The target is a putative integron gene cassette protein from bacteria.

Target sequence: MVELTKEFLELEGVIARKSLLDAIQSDQSNPGCERRTFNFNLFDVEIDYVSGSVTVEDAISPCRDELVPLAAFLDVLRSV

Starting minibinder: RRRRRRRRSRRRRLRRRRKRIKLDTNFSYNSYLYRIALKNGNRAEAEEAEEILRLLMIAAARVLAEVAKQQ

Here is the predicted structure of the unmutated complex.
Amino acid sequence: MVELTKEFLELEGVIARKSLLDAIQSDQSNPGCERRTFNFNLFDVEIDYVSGSVTVEDAISPCRDELVPLAAFLDVLRSV
Amino acid sequence: RRRRRRRRSRRRRLRRRRKRIKLDTNFSYNSYLYRIALKNGNRAEAEEAEEILRLLMIAAARVLAEVAKQQ
Repeated sequence: MVELTKEFLELEGVIARKSLLDAIQSDQSNPGCERRTFNFNLFDVEIDYVSGSVTVEDAISPCRDELVPLAAFLDVLRSV
Repeated sequence: RRRRRRRRSRRRRLRRRRKRIKLDTNFSYNSYLYRIALKNGNRAEAEEAEEILRLLMIAAARVLAEVAKQQ
């Protein structure tokens, strides 16, 4: 269900978790922010605030990506 | 007419190259932070840098493995 997102956080969470949470909180306070992209070491993350969705993409191995609701993504970020 | 297969292949190669450069930079920076933290006796900072270095080594191994598959 959120298996690739969990793998992303296992591999990059030390660097990524706080950065993502801080950026999303700031973006949600900005009514003009529609989209945000993050380029991590192994993964790229794109947040679409208009649709409320997040794409987590393995930047190294082809055809590995996961689309999750923003709320579910935030739950995973906070749960560890 | 679409040339999307060739564009995707070039884009994917460039993306991996940028990731490799990013990994090398992060490794050098965190190696420096690790050494400074050890010199100053700051265990918490040394442990954080060490964990990041471990993850960077795993990441580098994945990049190399994927490059080998593209040969």

Every structure described here, and every gain, loss or lack of change in binding, is a computational estimate and not a measurement.

The first mutant of the binder, K19D+N26Y, ranked lower than the starting design. Both positions lay in the binder's first helix, where one mutation reversed a positive charge and the other replaced a small amide with an aromatic ring. Neither design could be placed on the target with confidence, so no contacts explained the difference.

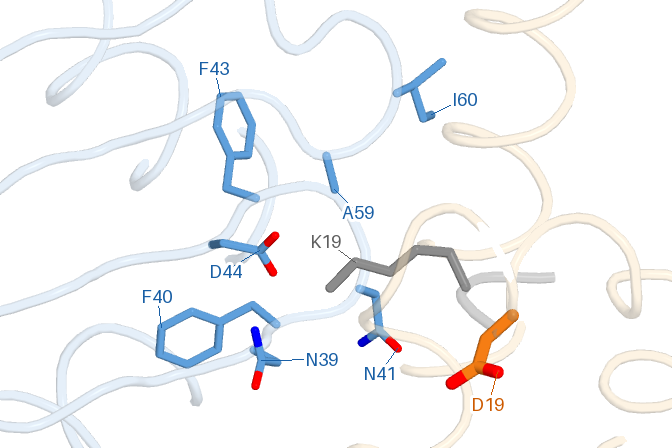
K19D near target residues F40, N41 and D44, with the old side chain in gray, the new one in orange and the target's residues in blue. Dashes in these pictures mark polar contacts in a single prediction; the text follows the consensus of the predictions, so the two can differ.

With K19L+L56S, predicted affinity decreased. The first helix traded a charged side chain for a hydrophobic one, while the second traded a hydrophobic side chain for a small polar one. The binding arrangement remained uncertain, and either mutation could have been responsible.

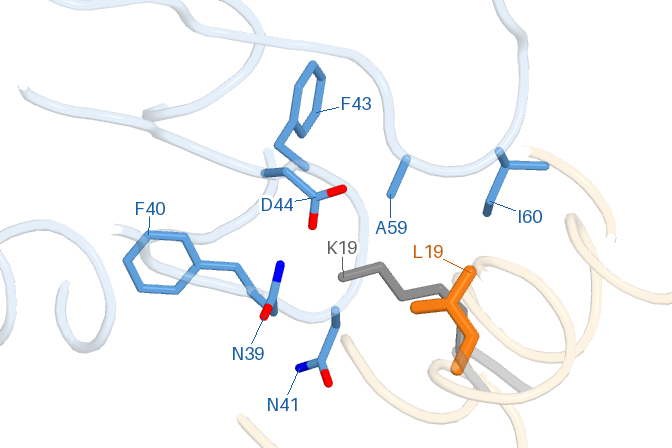
K19L with nearby target residues, including F40, N41 and D44.

N26T+L56W was predicted to be deleterious. It put a β-branched residue, generally less comfortable in a helix, into the first helix and a bulky indole into the second. Without a reliable pose, neither could be tied to an effect at the interface.

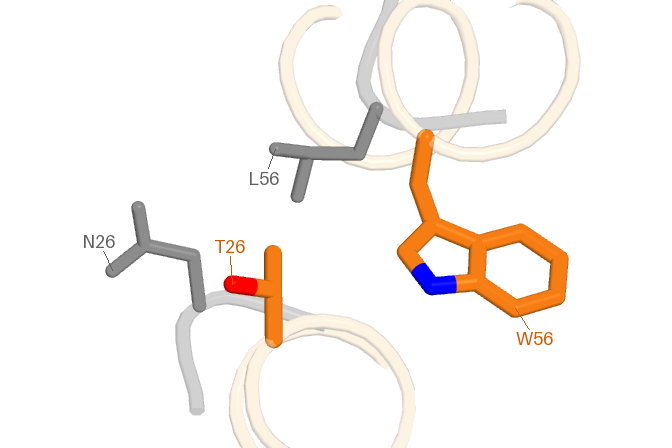
N26T+L56W, with the old binder laid onto the new pose and no target residue close enough to draw.

K19D on its own also ranked lower, showing that the charge reversal was unfavorable even without N26Y. The target is acidic overall, so an added carboxylate may have been repelled, although there was no dependable model of the complex to confirm this.

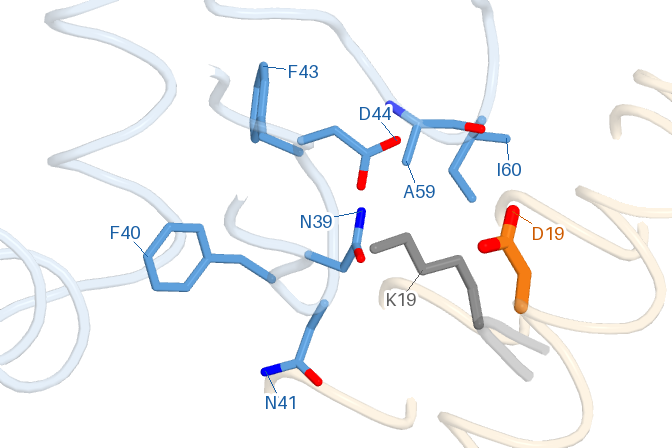
K19D beside target residues including F43, D44 and I60.

D24E was predicted to be neutral. This mutation in the first helix kept the negative charge and lengthened the side chain by one methylene. The binder's position on the target was as uncertain as before.

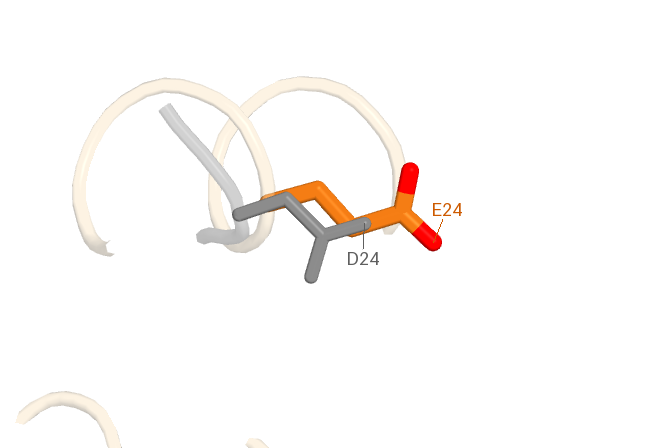
D24E, with no target residue within drawing range.

For E51K, in the second helix, predicted binding was weaker. Here the charge changed from negative to positive, so simply making the binder more basic was not enough for this acidic target. The pose was again unresolved, and the starting design remained the running best.

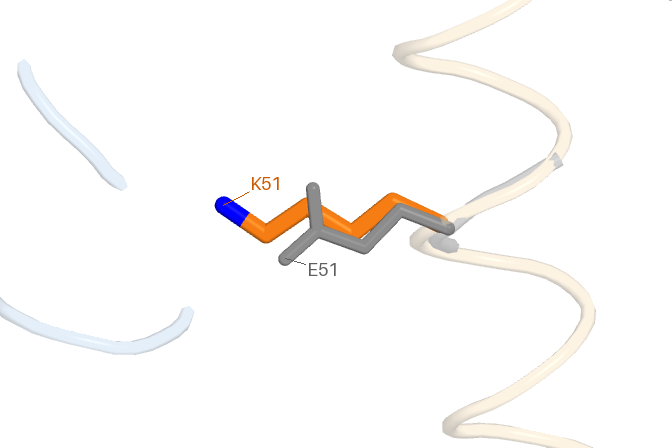
E51K, shown with the old binder laid onto the new pose and no target residue near enough to include.

R12L brought a large increase in predicted affinity and became the running best. The binder now settled into a confident pose, with the new leucine in its first helix resting against P62 in a target loop. A proline ring offers a small nonpolar surface, which plausibly suited leucine better than a long, charged arginine. Leucine also favors helices, and it interrupted a stretch crowded with mutually repelling arginines.

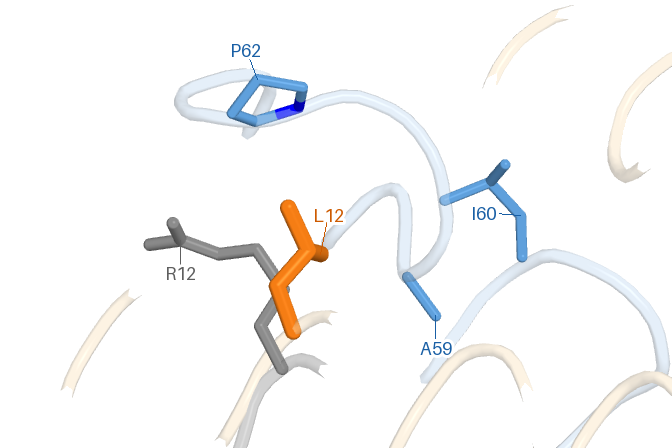
R12L alongside target residues A59, I60 and P62.

R15G+I58F ranked far lower than the new running best. The binder's R15 had formed salt bridges with target D44 and E57 and lain against target E57 and A59, while I58, in the second helix, had only grazed target L11. The mutant no longer had a reliable pose. Glycine removed the arginine's side chain and probably loosened the helix, and phenylalanine may have been too bulky, but the two effects could not be separated.

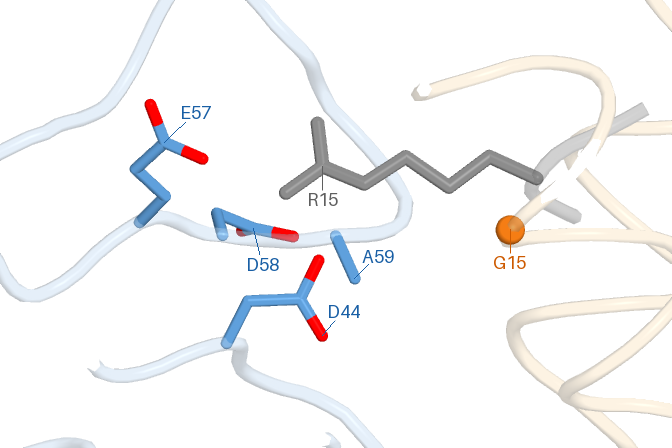
R15G with target residues D44, E57, D58 and A59.

L56P was expected to hurt badly. The binder's L56 had made only marginal contact with target N41, so losing that contact seemed too small a cause for the disappearance of a defined pose. More likely, proline disrupted the second helix, since it lacks the amide hydrogen needed for helical hydrogen bonding and constrains the backbone.

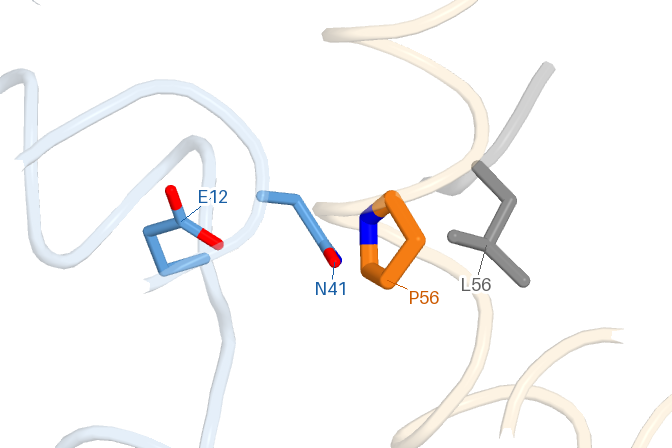
L56P near target E12 and N41, with the mutant laid onto the earlier design's pose.

Predicted affinity fell sharply with L23F. The leucine, in the binder's first helix, had packed against N41 in a target loop, and with phenylalanine the binder could no longer be positioned confidently. Both residues are hydrophobic, which suggested a problem of shape: the site may have had no room for a rigid aromatic ring.

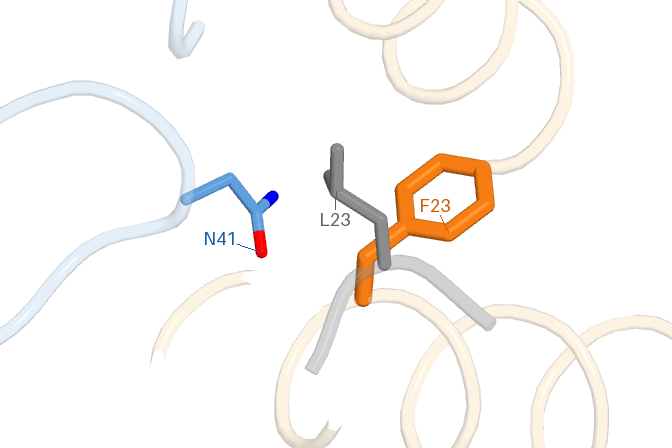
L23F next to target N41.

K19R+A59M was predicted to be beneficial, and both mutations were carried into the running best. The binder's K19 had hydrogen-bonded to the backbone of target F40 and F43, formed a salt bridge with D44, and touched N41, A59 and I60. Arginine kept the F40 hydrogen bond, the D44 salt bridge and the I60 contact. In the binder's second helix, A59 had reached only target L42, whereas the longer, flexible methionine also reached L11, E12 and N41.

Elsewhere, binder L12 gained contact with target I60, and binder I52 with target V14. The binder's R15 acquired a hydrogen bond to the backbone of target A59 but gave up its salt bridge with D44 and its packing against E57. Methionine filling the space between a target helix and loop was a plausible source of the gain, though neither mutation was tested alone.

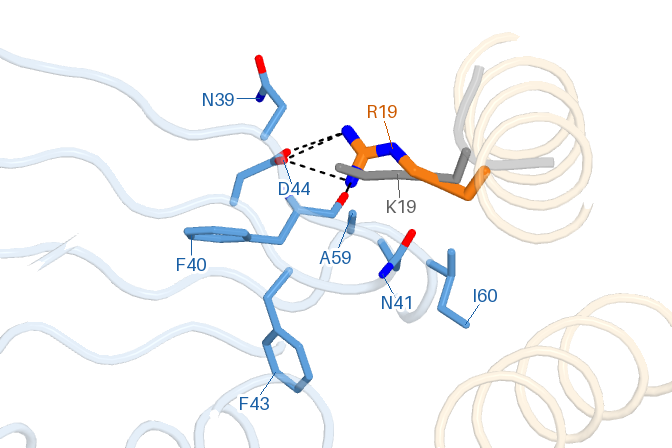
K19R among target residues including F40, D44 and I60.

L55N+V67I ranked higher still and was adopted as the running best. Both positions were in the second helix. The binder's L55 had packed against target V14, while N55 lay against target L11, and position 67 made no lasting contact as either valine or isoleucine. Binder E48 now met target V14 and binder I58 packed against L11, while binder E66 lost its hydrogen bond and packing with target S61. The helix may have seated itself a little differently, but the contacts did not clearly explain the improvement or assign it to one mutation.

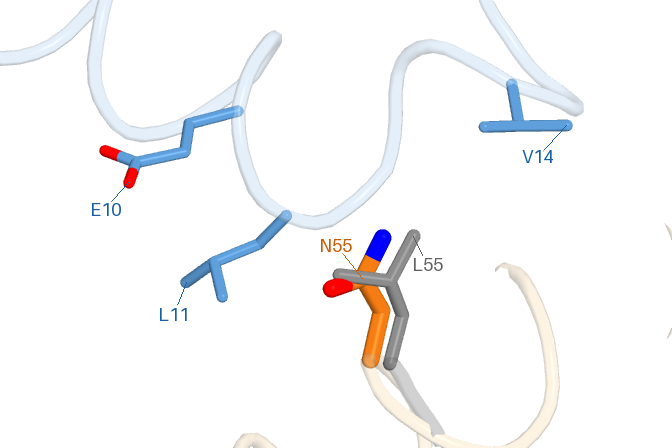
L55N facing target residues E10, L11 and V14.

R4H+L23V left predicted affinity essentially unchanged, and the running best was retained. Position 4, near the binder's N-terminus, had no persistent target contact before or after. Valine at position 23 packed against target N41 as leucine had, and new contacts appeared between binder K22 and target F40 and between binder V63 and target L42. A smaller aliphatic side chain apparently fitted here, though the added contacts brought no net benefit.

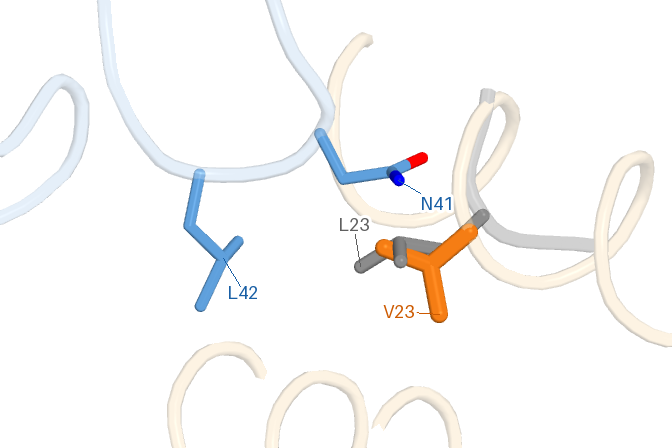
L23V with target residues N41 and L42.

E48K+I52E weakened predicted binding. In the binder's second helix, E48 had touched target V14, and I52 had covered V14 and I15. K48 made no sustained contact, and E52 merely brushed target E12. Binder E51 also lost its contact with V14, and binder M59 its contact with E12. Replacing isoleucine with a carboxylate beside a hydrophobic patch and an acidic residue was a likely cost, although E48K may have contributed.

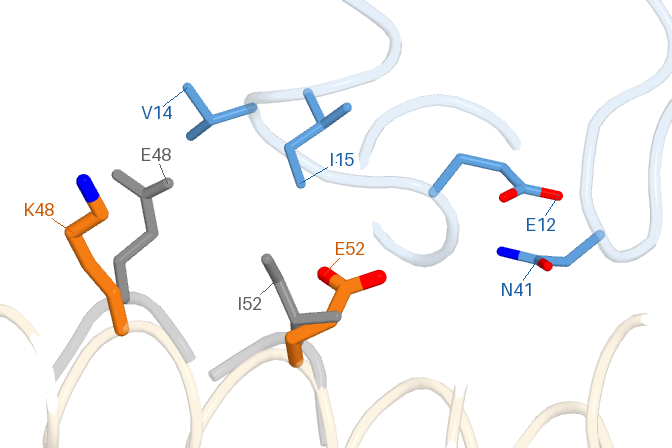
E48K+I52E near target residues E12, V14, I15 and N41.

R16W+L23T was predicted to be strongly deleterious. The binder's R16 had both packed against target I60 and hydrogen-bonded to its backbone, and L23 had rested on target N41. No trustworthy pose remained. Tryptophan could hardly reproduce the reach and hydrogen-bonding geometry of arginine, and threonine made position 23 smaller and more polar, so either could have played a part.

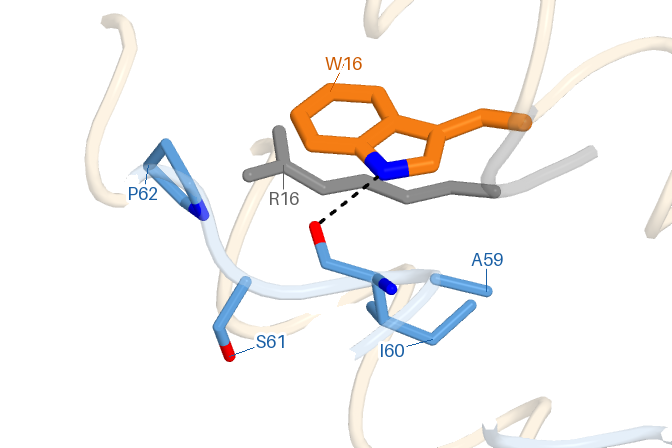
R16W beside target residues A59, I60, S61 and P62.

L12I+R15V ranked about level with the running best and was not kept. Isoleucine preserved the binder's contact with target P62 and extended it to I60 and S61. Valine still packed against target A59 but lost the arginine's hydrogen bond to that backbone and its salt bridge with target E57. Broader packing at position 12 may have offset these losses, or the polar contacts may have been worth little. In this combination, at least, R15 was dispensable.

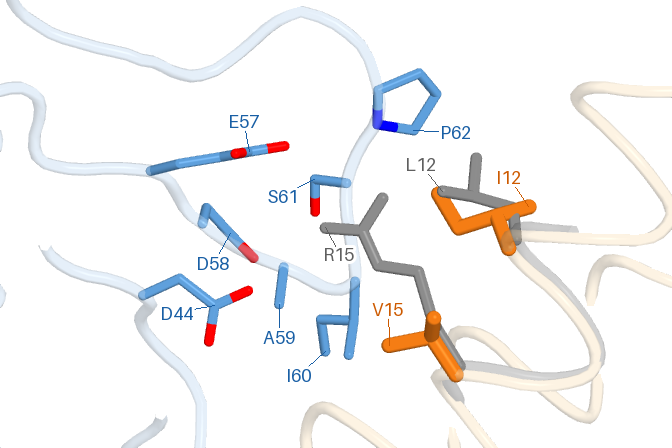
L12I+R15V with target residues including E57, A59, I60 and P62.

With L12V+R19W, predicted binding was much weaker. The binder's L12 had covered target P62, while R19 had engaged the backbone of target F40, the charge of D44 and the side of I60. The mutant lacked a well-defined pose. Valine may have been too short to cover the proline, and tryptophan, bulky and uncharged, could not form the salt bridge. The latter agreed with the lower ranking of the earlier mutants that removed the positive charge at position 19, but did not isolate the cause.

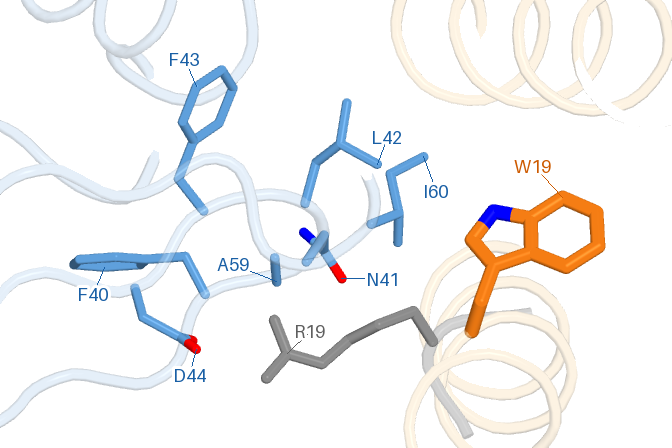
R19W near target F40, D44 and I60, with the mutant laid onto the earlier design's pose.

K22Q+L23T was expected to hurt. In the first helix, K22 had hydrogen-bonded to the backbone of target N39, whereas glutamine bonded to the backbone of F40. Threonine still touched target N41. Contacts thus survived, but the lost positive charge or the more polar side chain at position 23 may have made them less favorable. Because this pair kept its pose, L23T alone seemed unlikely to account for the collapse seen with R16W+L23T.

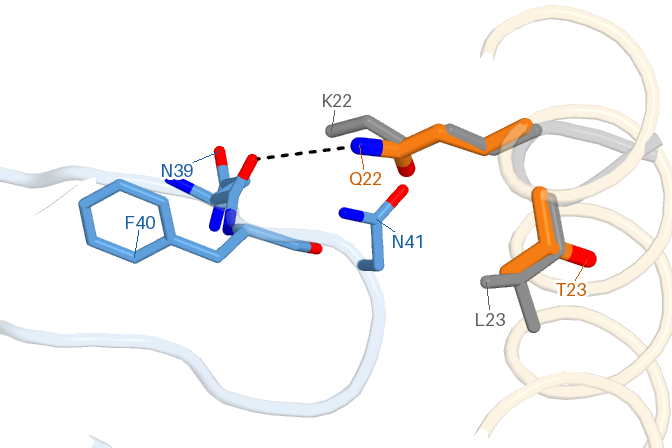
K22Q+L23T with target residues N39, F40 and N41.

L23V alone was predicted to be neutral, leaving the running best in place. Valine again packed against target N41, and the contacts of binder K22 with target F40 and binder V63 with target L42 reappeared. They therefore did not require R4H, and position 23 evidently tolerated valine about as well as leucine.

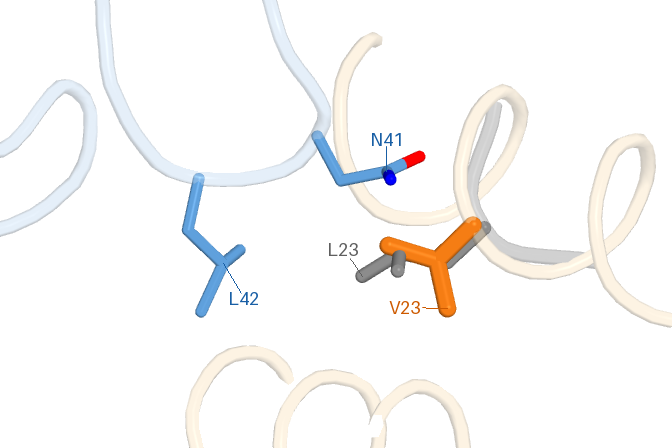
L23V beside target N41 and L42.

The best design overall was R12L+K19R+L55N+A59M+V67I, which ranked far higher than the starting design and had a confidently predicted interface.

Final sequence: RRRRRRRRSRRLRLRRRRRRIKLDTNFSYNSYLYRIALKNGNRAEAEEAEEILRNLMIMAARVLAEIAKQQ

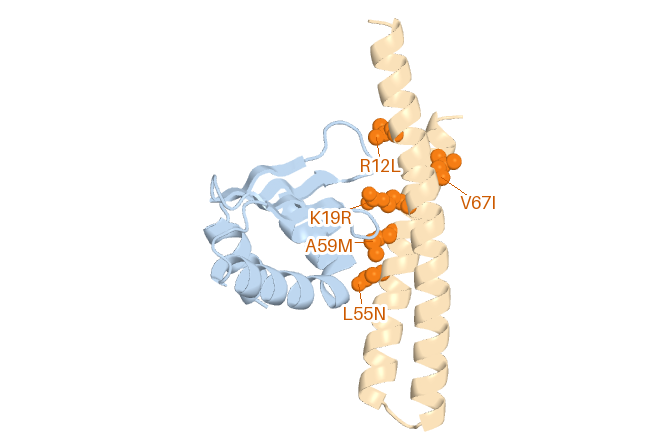
The whole final complex, with the target in pale blue, the binder in pale orange and the side chains that differ from the start as orange spheres.

Taken together, the predictions favored a binder whose first helix combined aliphatic packing with long, basic side chains. Position 12 called for leucine, or possibly isoleucine, against target P62, and leucine there gave the clearest gain from a single mutation. Position 19 favored a positive charge that could reach target D44 and the F40 backbone. Arginine at 16 and lysine at 22 supplied hydrogen bonds to the target backbone at I60 and N39, while R15 paired with target E57 but appeared more replaceable. Position 23 suited leucine or valine against target N41.

On the second helix, the predictions favored nonpolar coverage of the target: I52 on V14 and I15, I58 on L11, and M59 between L11 and L42, with the polar N55 accommodated beside L11. In the final model, binder V63 and E66 also lay against target I60, and binder R62 formed a salt bridge with target E7, despite sitting near the like charge of target R64.

The single mutations to avoid were aspartate at binder position 19, phenylalanine at 23, lysine at 51 and proline at 56. On the less certain evidence of paired mutations, the predictions also argued against glycine at 15, tryptophan at 16 or 19, threonine at 23, an acidic residue at 52 and phenylalanine at 58.